# Mutations in a minibinder against a chytrid Costars domain

The target is a Costars domain-containing protein from Chytridiomycetes, and the binder is a helical minibinder of 64 residues. All structures and outcomes described here are computed, not measured.

Target sequence: MTAAVTEEVKQLVQEIMRLGTKNSNGVWVVKFGVIVRDERCGDIFEALVGTLKAAKKRGVIDYKSELLLQNVHDDVDIILLTESPQQ

Starting design: FEWFEKLSKEEKQVLKRRMLITLGIFRFTTRELKKKGFKEEHKIVSFYWNQFLAIYLVFFGNEQ

Backbone model:
Amino acid sequence: MTAAVTEEVKQLVQEIMRLGTKNSNGVWVVKFGVIVRDERCGDIFEALVGTLKAAKKRGVIDYKSELLLQNVHDDVDIILLTESPQQ
Amino acid sequence: FEWFEKLSKEEKQVLKRRMLITLGIFRFTTRELKKKGFKEEHKIVSFYWNQFLAIYLVFFGNEQ
């Protein structure tokens, strides 16, 4: 794991809170279709789906799909599990 | 993907190598388009790169 991936995960948390909404349990959620089309995220994340997978592996986010394809999985919820990723 | 699971170790290695070459081309192309300010072209190529990367990660993304 590299420091660049850790920084991308920290940035991802900020972008999820910017683009998403809190649900009734106070948890940030954003649709994959929203974050993947956001111009700012496109500038920040060279490989967004890779960053999402790394964040899920680290327990920072969760989503219920093995595959995230734009136009196919737009309605998949990206759920923020922690607002302060440690590392 | 059932067909992927039926591949031999050698066949999986060939697939991985071919996908990595393709990913390298997309990464280089997206970086050059962004660097040169071709925003619309960058968006188009980035779409395909992210789609291909997502597929690659399903097959090989558990490698750390």

The starting design sits mainly on its third helix. Binder W49, L53, A54 and L57 cover target A47, V49 and K53, while binder F47, Q51 and V58 lie along the target loop from L67 to Q70. Binder N50 and Q51 hydrogen-bond to the backbone of target L48 and Q70, respectively. From the second helix, R31 forms a salt bridge with target E46, and K34 bonds to the backbone of target D43.

Each variant is built on the running best, initially the starting design. Mutations always refer to the binder.

## R27W

R27, in the second helix, only grazes target E46. Predicted affinity after R27W is reduced, and the variant has no reliable bound pose. Tryptophan may be a poor substitute for a flexible, positive side chain near this glutamate.

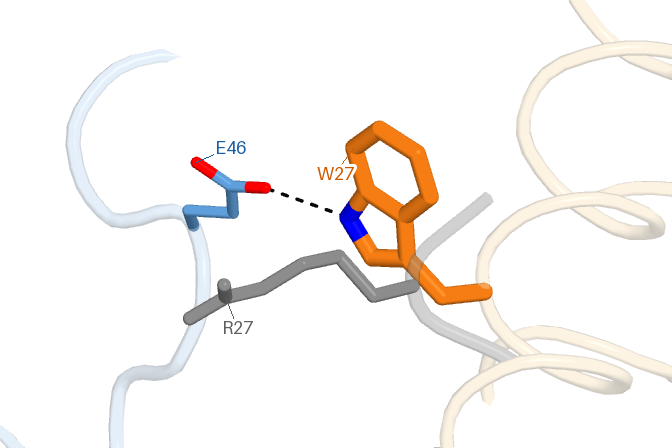
R27W beside target E46, with the old side chain in gray, the new one in orange and target residues in blue. Here and below, any dashes link polar atoms that lie close in one sampled model; some don't hold up in repeat predictions, and the text doesn't count them.

## F47D/Q51E/Q64D

F47 rests on target Q70, Q51 touches target L69 and bonds to the Q70 backbone, and Q64, at the binder's end, meets target K57. With these mutations installed, the design is predicted to be an inferior binder. Its placement is uncertain. Acids at 47 and 51 may be costly to bury against an uncharged stretch of loop, though no mutation is isolated.

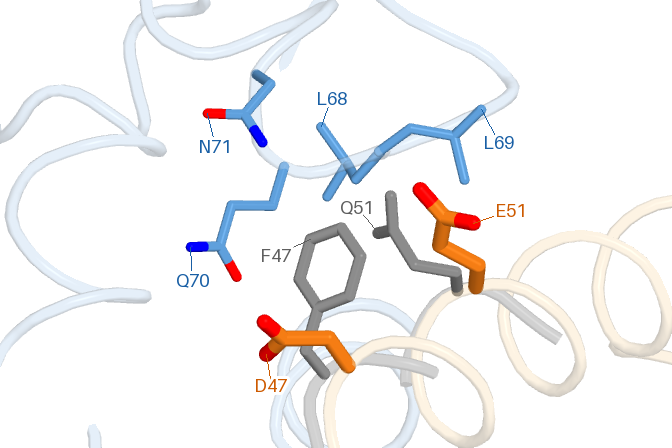
Q51E and F47D with target L68, L69, Q70 and N71.

## F47L/Q51K/L57G

F47 and Q51 hold the target loop at L69 and Q70, while L57 lies against target V49 and K53. The combination is likely detrimental to binding, and no dependable pose emerges. Glycine removes a packing side chain and tends to weaken helices, and lysine replaces a hydrogen-bonding amide; either could contribute.

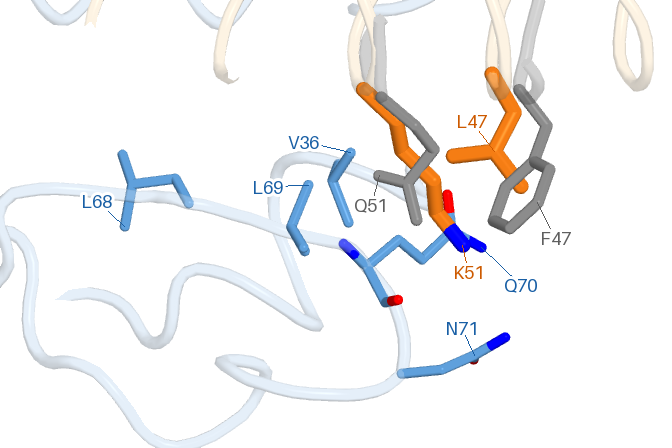
Q51K and F47L, laid onto the earlier design's pose, with target V36, L68, L69, Q70 and N71.

## W49Y/Q51L/A54L

In the third helix, W49 covers target A47, Q51 engages target L69 and Q70, and A54 touches target V49. Next to the running best, this variant is predicted to bind worse. Its docking is unresolved. Leucine cannot make the side-chain hydrogen bond of Q51 and may be too large at 54.

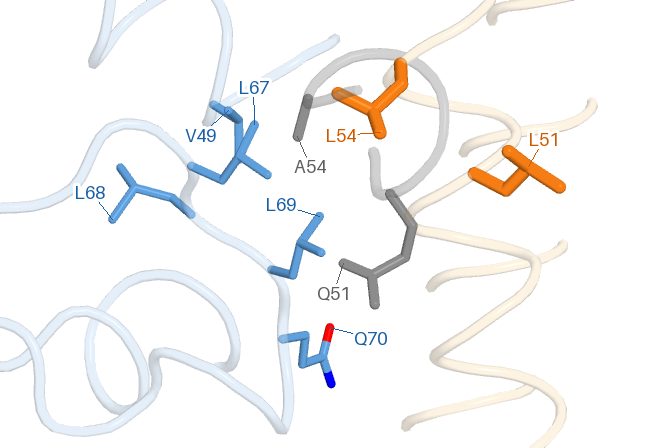
A54L and Q51L with target V49, L67, L68, L69 and Q70.

## N50F

N50, in the third helix, hydrogen-bonds to the backbone of target L48. Computed affinity after N50F is reduced, with no convincing pose. A phenyl ring adds bulk and probably leaves that backbone without a polar partner.

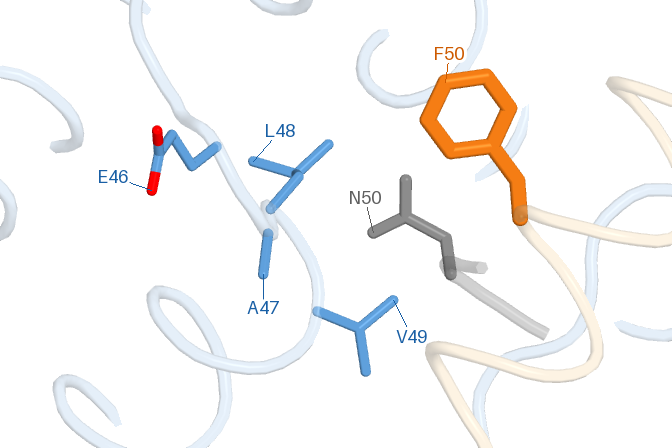
N50F with target E46, A47, L48 and V49.

## Q51V

Q51 contacts target L69 and bonds to the backbone of target Q70. With Q51V alone, the design is expected to prove an inferior binder, and it finds no clear position on the target. Valine is short and nonpolar, which suggests that the reach and amide of glutamine both matter.

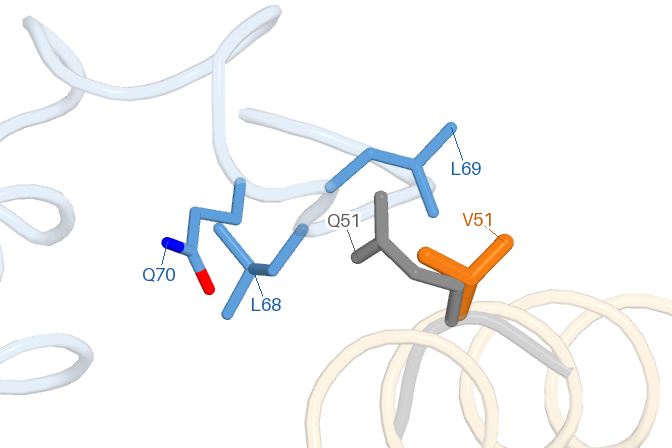
Q51V with target L68, L69 and Q70.

## F1M/I21P

Neither F1, at the binder's N-terminus, nor I21, in the second helix, has a persistent target contact. F1M/I21P is likely beneficial for binding and becomes the running best. The new residues also lack steady contacts, so the interface offers no explanation. Proline might alter the shape of the helix.

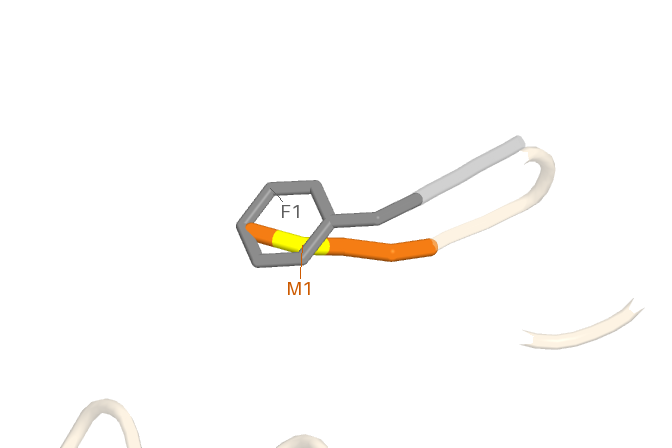
F1M, with no target residue close enough to be drawn.

## K35A/A54S/I55Y

K35, in the second helix, has no lasting target contact, A54 touches target V49, and I55 just brushes target L67 and L69. Next to the running best, this variant is predicted to bind better, and it is carried forward. S54 now hydrogen-bonds to the backbone of target L68, and Y55 packs against both L67 and L69, while A35 stays clear. A small hydroxyl for the backbone and a broad ring for the leucines plausibly suit this loop, but their contributions cannot be separated.

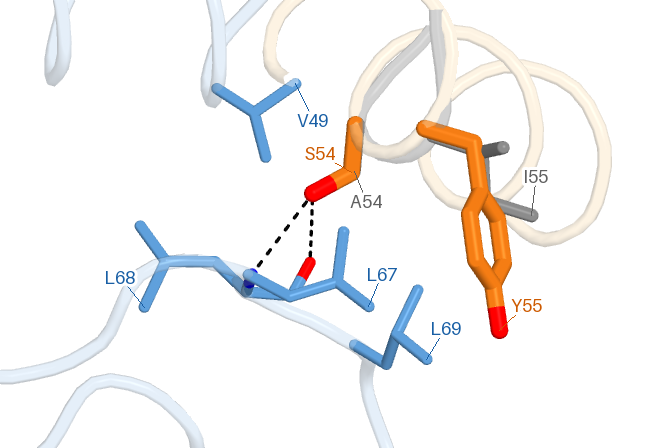
A54S and I55Y with target V49, L67, L68 and L69.

## E32A/N62D

E32, in the second helix, does not regularly meet the target, whereas N62, in the binder's tail, hydrogen-bonds to target K53. Predicted affinity after E32A/N62D is essentially unchanged, and the pair is not kept. A32 gains no contact, and D62 only skims K53 despite its complementary charge. The bond at this edge may contribute little.

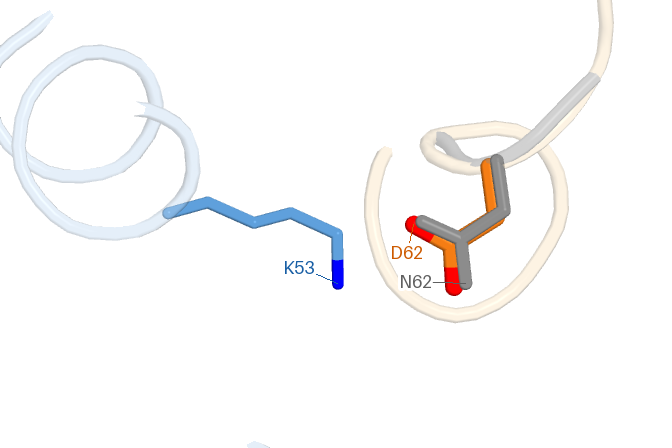
N62D with target K53.

## S46T

S46, in the third helix, makes no steady contact with the target. With S46T installed, the design is expected to be a roughly equivalent binder, so the running best stands. T46 also stays off the interface, consistent with a neutral change.

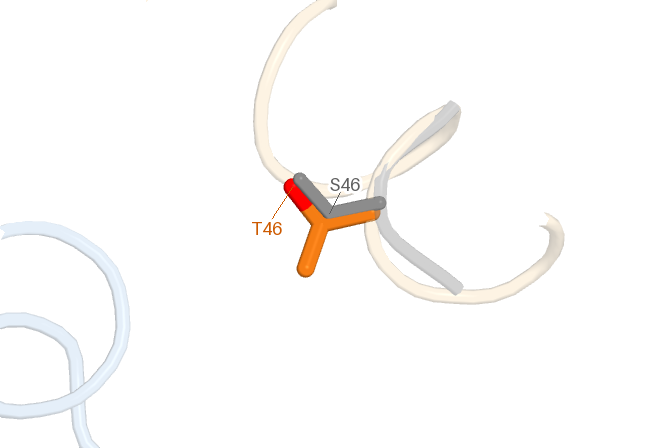
S46T, with no target residue near enough to be drawn.

## Q51N/L53Y/S54Q

Q51 and S54 bond to the backbone of target Q70 and L68, respectively, and L53 spans target A47 and V49. These mutations are likely to be strongly detrimental to binding. Both backbone bonds survive, Q54 presses on target V49 and L67 to L69, and binder F47 reaches target N71, but Y53 loses V49. The added contacts may reflect crowding more than good fit.

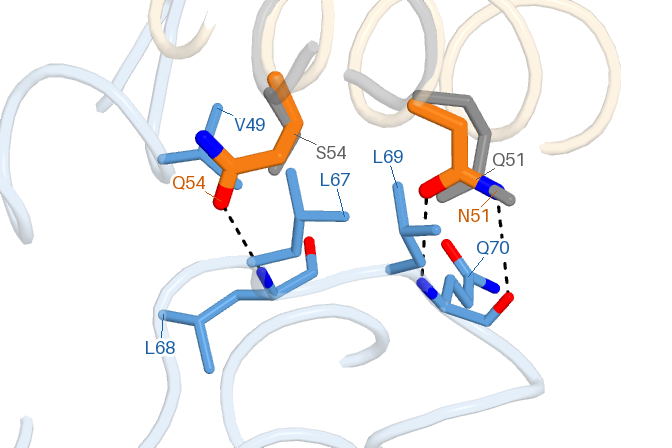
S54Q and Q51N with target V49, L67, L68, L69 and Q70.

## F38K/S46T/V58A

F38, in a binder loop, and S46 have no consistent target contacts, while V58, in the third helix, touches target E66 and L67. This variant is predicted to bind better than the running best and replaces it. A58 retains only L67, and K38 and T46 remain off the interface. Since S46T alone appears neutral, the gain may come from less bulk at 58 or a more polar loop at 38.

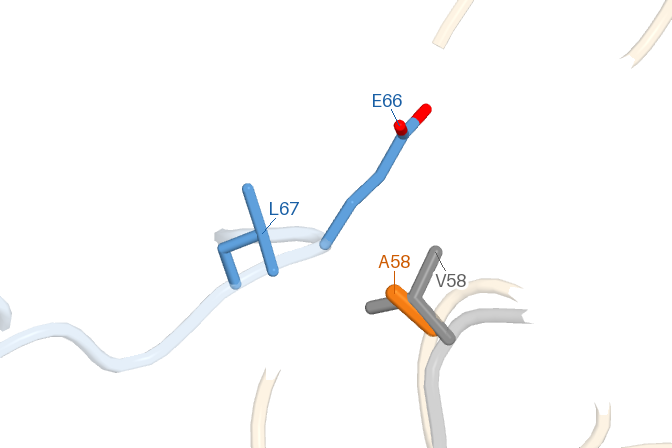
V58A with target E66 and L67.

## F47L/L53V

F47 lies on target Q70, and L53 on target A47 and V49. Modelled affinity after F47L/L53V is sharply reduced. L47 still meets Q70, but V53 no longer reaches V49. Elsewhere, binder R31 stops packing on target E46 as R27 starts to, K34 trades its backbone bond to target D43 for a salt bridge, and N62 releases target K53. The smaller side chains seem to let the binder shift.

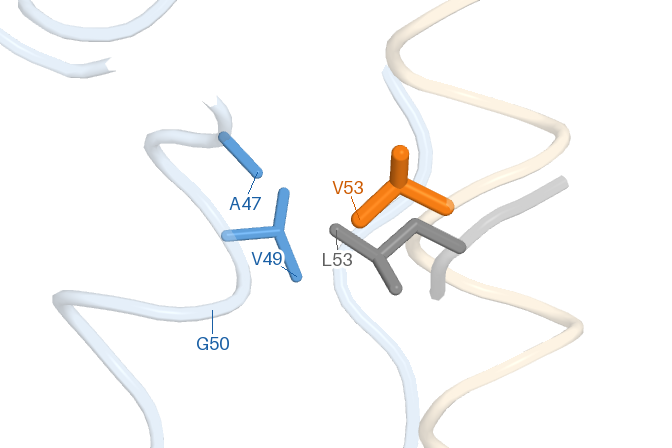
L53V with target A47, V49 and G50.

## M1Y

In the running best, the N-terminal M1 now rests against target L67. With M1Y installed, the design is predicted to be a far inferior binder. Y1 still touches L67, so the contacts do not account for the loss. Flexible methionine may fit here more easily than a ring, in keeping with the earlier replacement of F1.

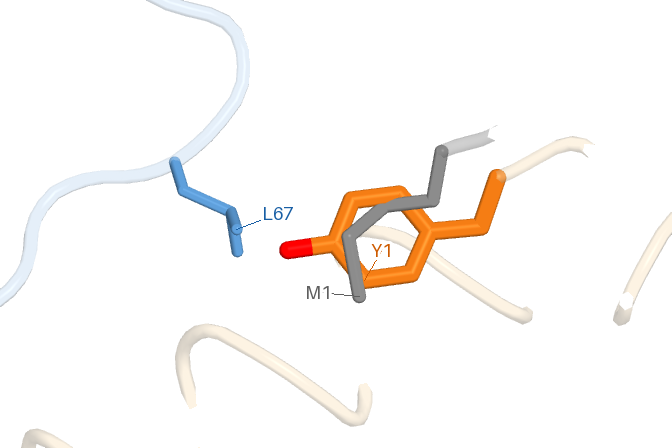
M1Y with target L67.

## S54F

S54 hydrogen-bonds to the backbone of target L68. S54F is likely to be highly detrimental to binding, and no credible pose remains. Phenylalanine removes the hydroxyl and probably cannot fit between target V49 and the leucine-rich loop.

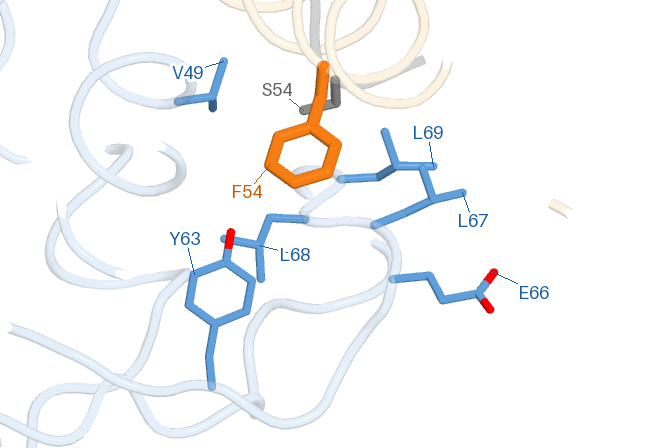
S54F with target V49, Y63, E66, L67, L68 and L69.

## W49F

W49 covers target A47 and, in the running best, also bonds to the backbone of target E46. The W49F variant is predicted to bind better and becomes the running best. F49 keeps A47 but gives up the hydrogen bond, and binder L53 loses its contact with A47. Meanwhile binder N50 gains bonds to the backbone of target L48 and V49. The smaller ring may let its neighbor settle into place.

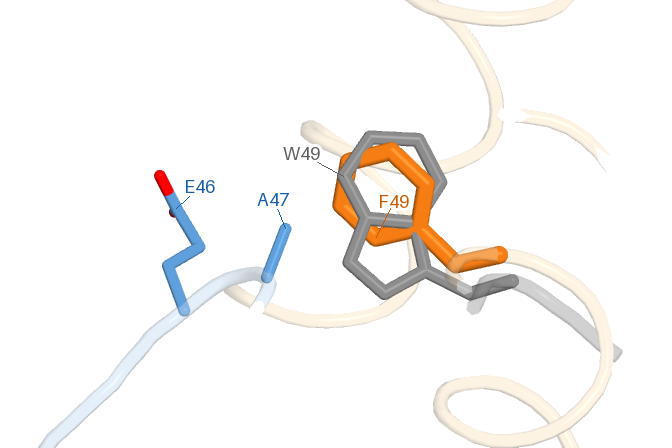
W49F with target E46 and A47.

## R31L/F49K/Y55D

R31 packs against target E46 and forms a salt bridge with it, F49 covers target A47, and Y55 lies across target L67 and L69. Predicted affinity after these mutations is greatly reduced, with no trustworthy pose. Removing the salt bridge and placing charges on nonpolar patches could each be responsible.

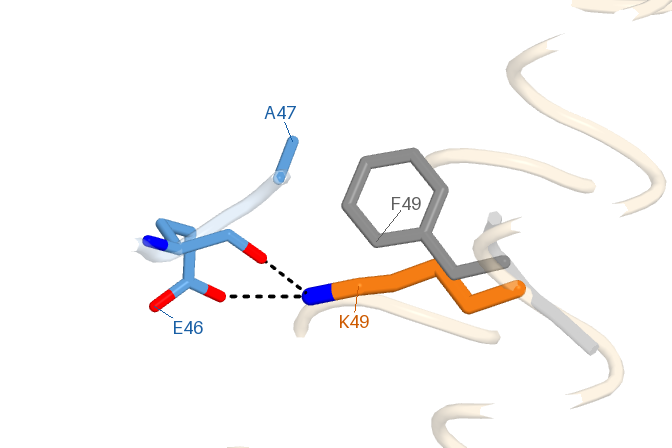
F49K with target E46 and A47.

## F47N/S54L

F47 rests on target Q70, and S54 bonds to the backbone of target L68. With F47N/S54L installed, the design is expected to be a much inferior binder. It cannot be placed reliably. Asparagine gives up the aromatic surface, and leucine, like the other large residues tried at 54, probably lacks room.

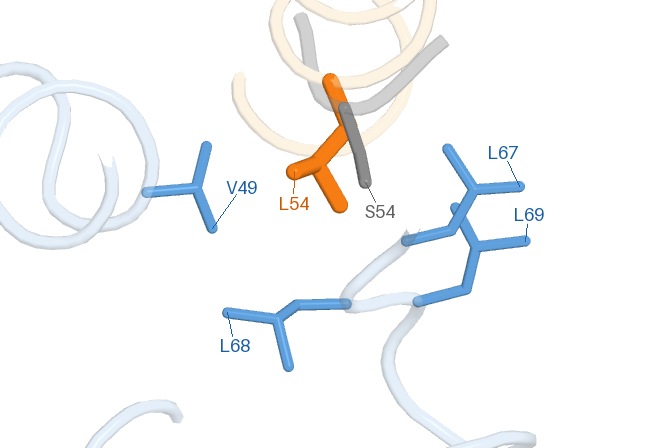
S54L with target V49, L67, L68 and L69.

## N50E/Y55V/G61Q

N50 bonds to the backbone of target L48 and V49, Y55 covers target L67 and L69, and G61, in the tail, lightly touches target K53 and K57. This set is likely to be severely detrimental to binding. E50 keeps the backbone bonds and adds packing on target A47 and L48, but V55 scarcely reaches L67 and loses L69. Q61 remains peripheral. Uncovered leucines and a charge buried near target E46 are both plausible causes.

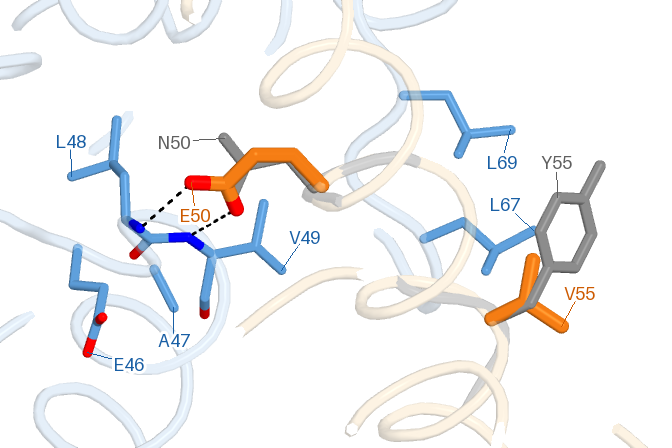
N50E and Y55V with target E46, A47, L48, V49, L67 and L69.

## Final design

The best design overall is the W49F variant, which carries F1M/I21P/K35A/F38K/S46T/W49F/A54S/I55Y/V58A relative to the start. It is predicted to bind far better than the starting design, and its interface is modelled with confidence.

Final sequence: MEWFEKLSKEEKQVLKRRMLPTLGIFRFTTRELKAKGKKEEHKIVTFYFNQFLSYYLAFFGNEQ

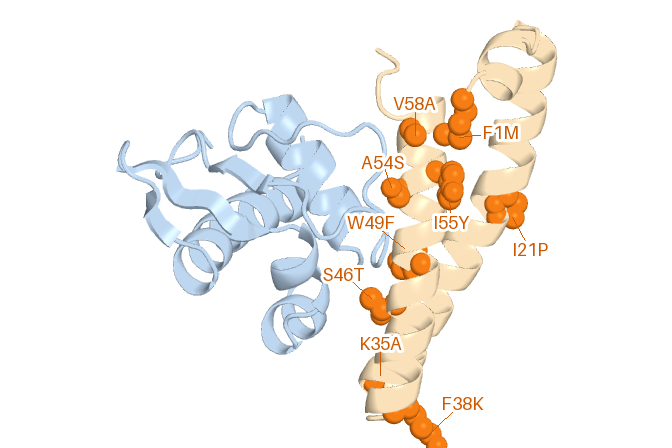
The whole final complex, with the target in pale blue, the binder in pale orange and side chains that differ from the start as orange spheres.

## What the target wants from a binder

The predictions favor a helix that meets exposed target backbone with neutral polar side chains: N50 for target L48 and V49, Q51 for target Q70, and the small S54 for target L68. Single mutations to nonpolar residues at each of these positions lower predicted binding.

Around this core, the favored designs pack F49 on target A47, L53 on target V49, L57 on target K53, F47 on target Q70, and Y55 across target L67 and L69, with A58 and M1 also meeting L67. Single mutations support phenylalanine over tryptophan at 49 and methionine over tyrosine at 1; the other packing preferences rest on combined changes. At the acidic edge, binder R27 and R31 pair with target E46, and K34 bonds to the backbone of target D43.

The predictions disfavor bulk at 54, tryptophan at 27 and, less certainly, charged or smaller side chains at 47, 51 and 55. Extra contacts alone do not ensure better predicted binding, and close fit along the third helix appears to matter more.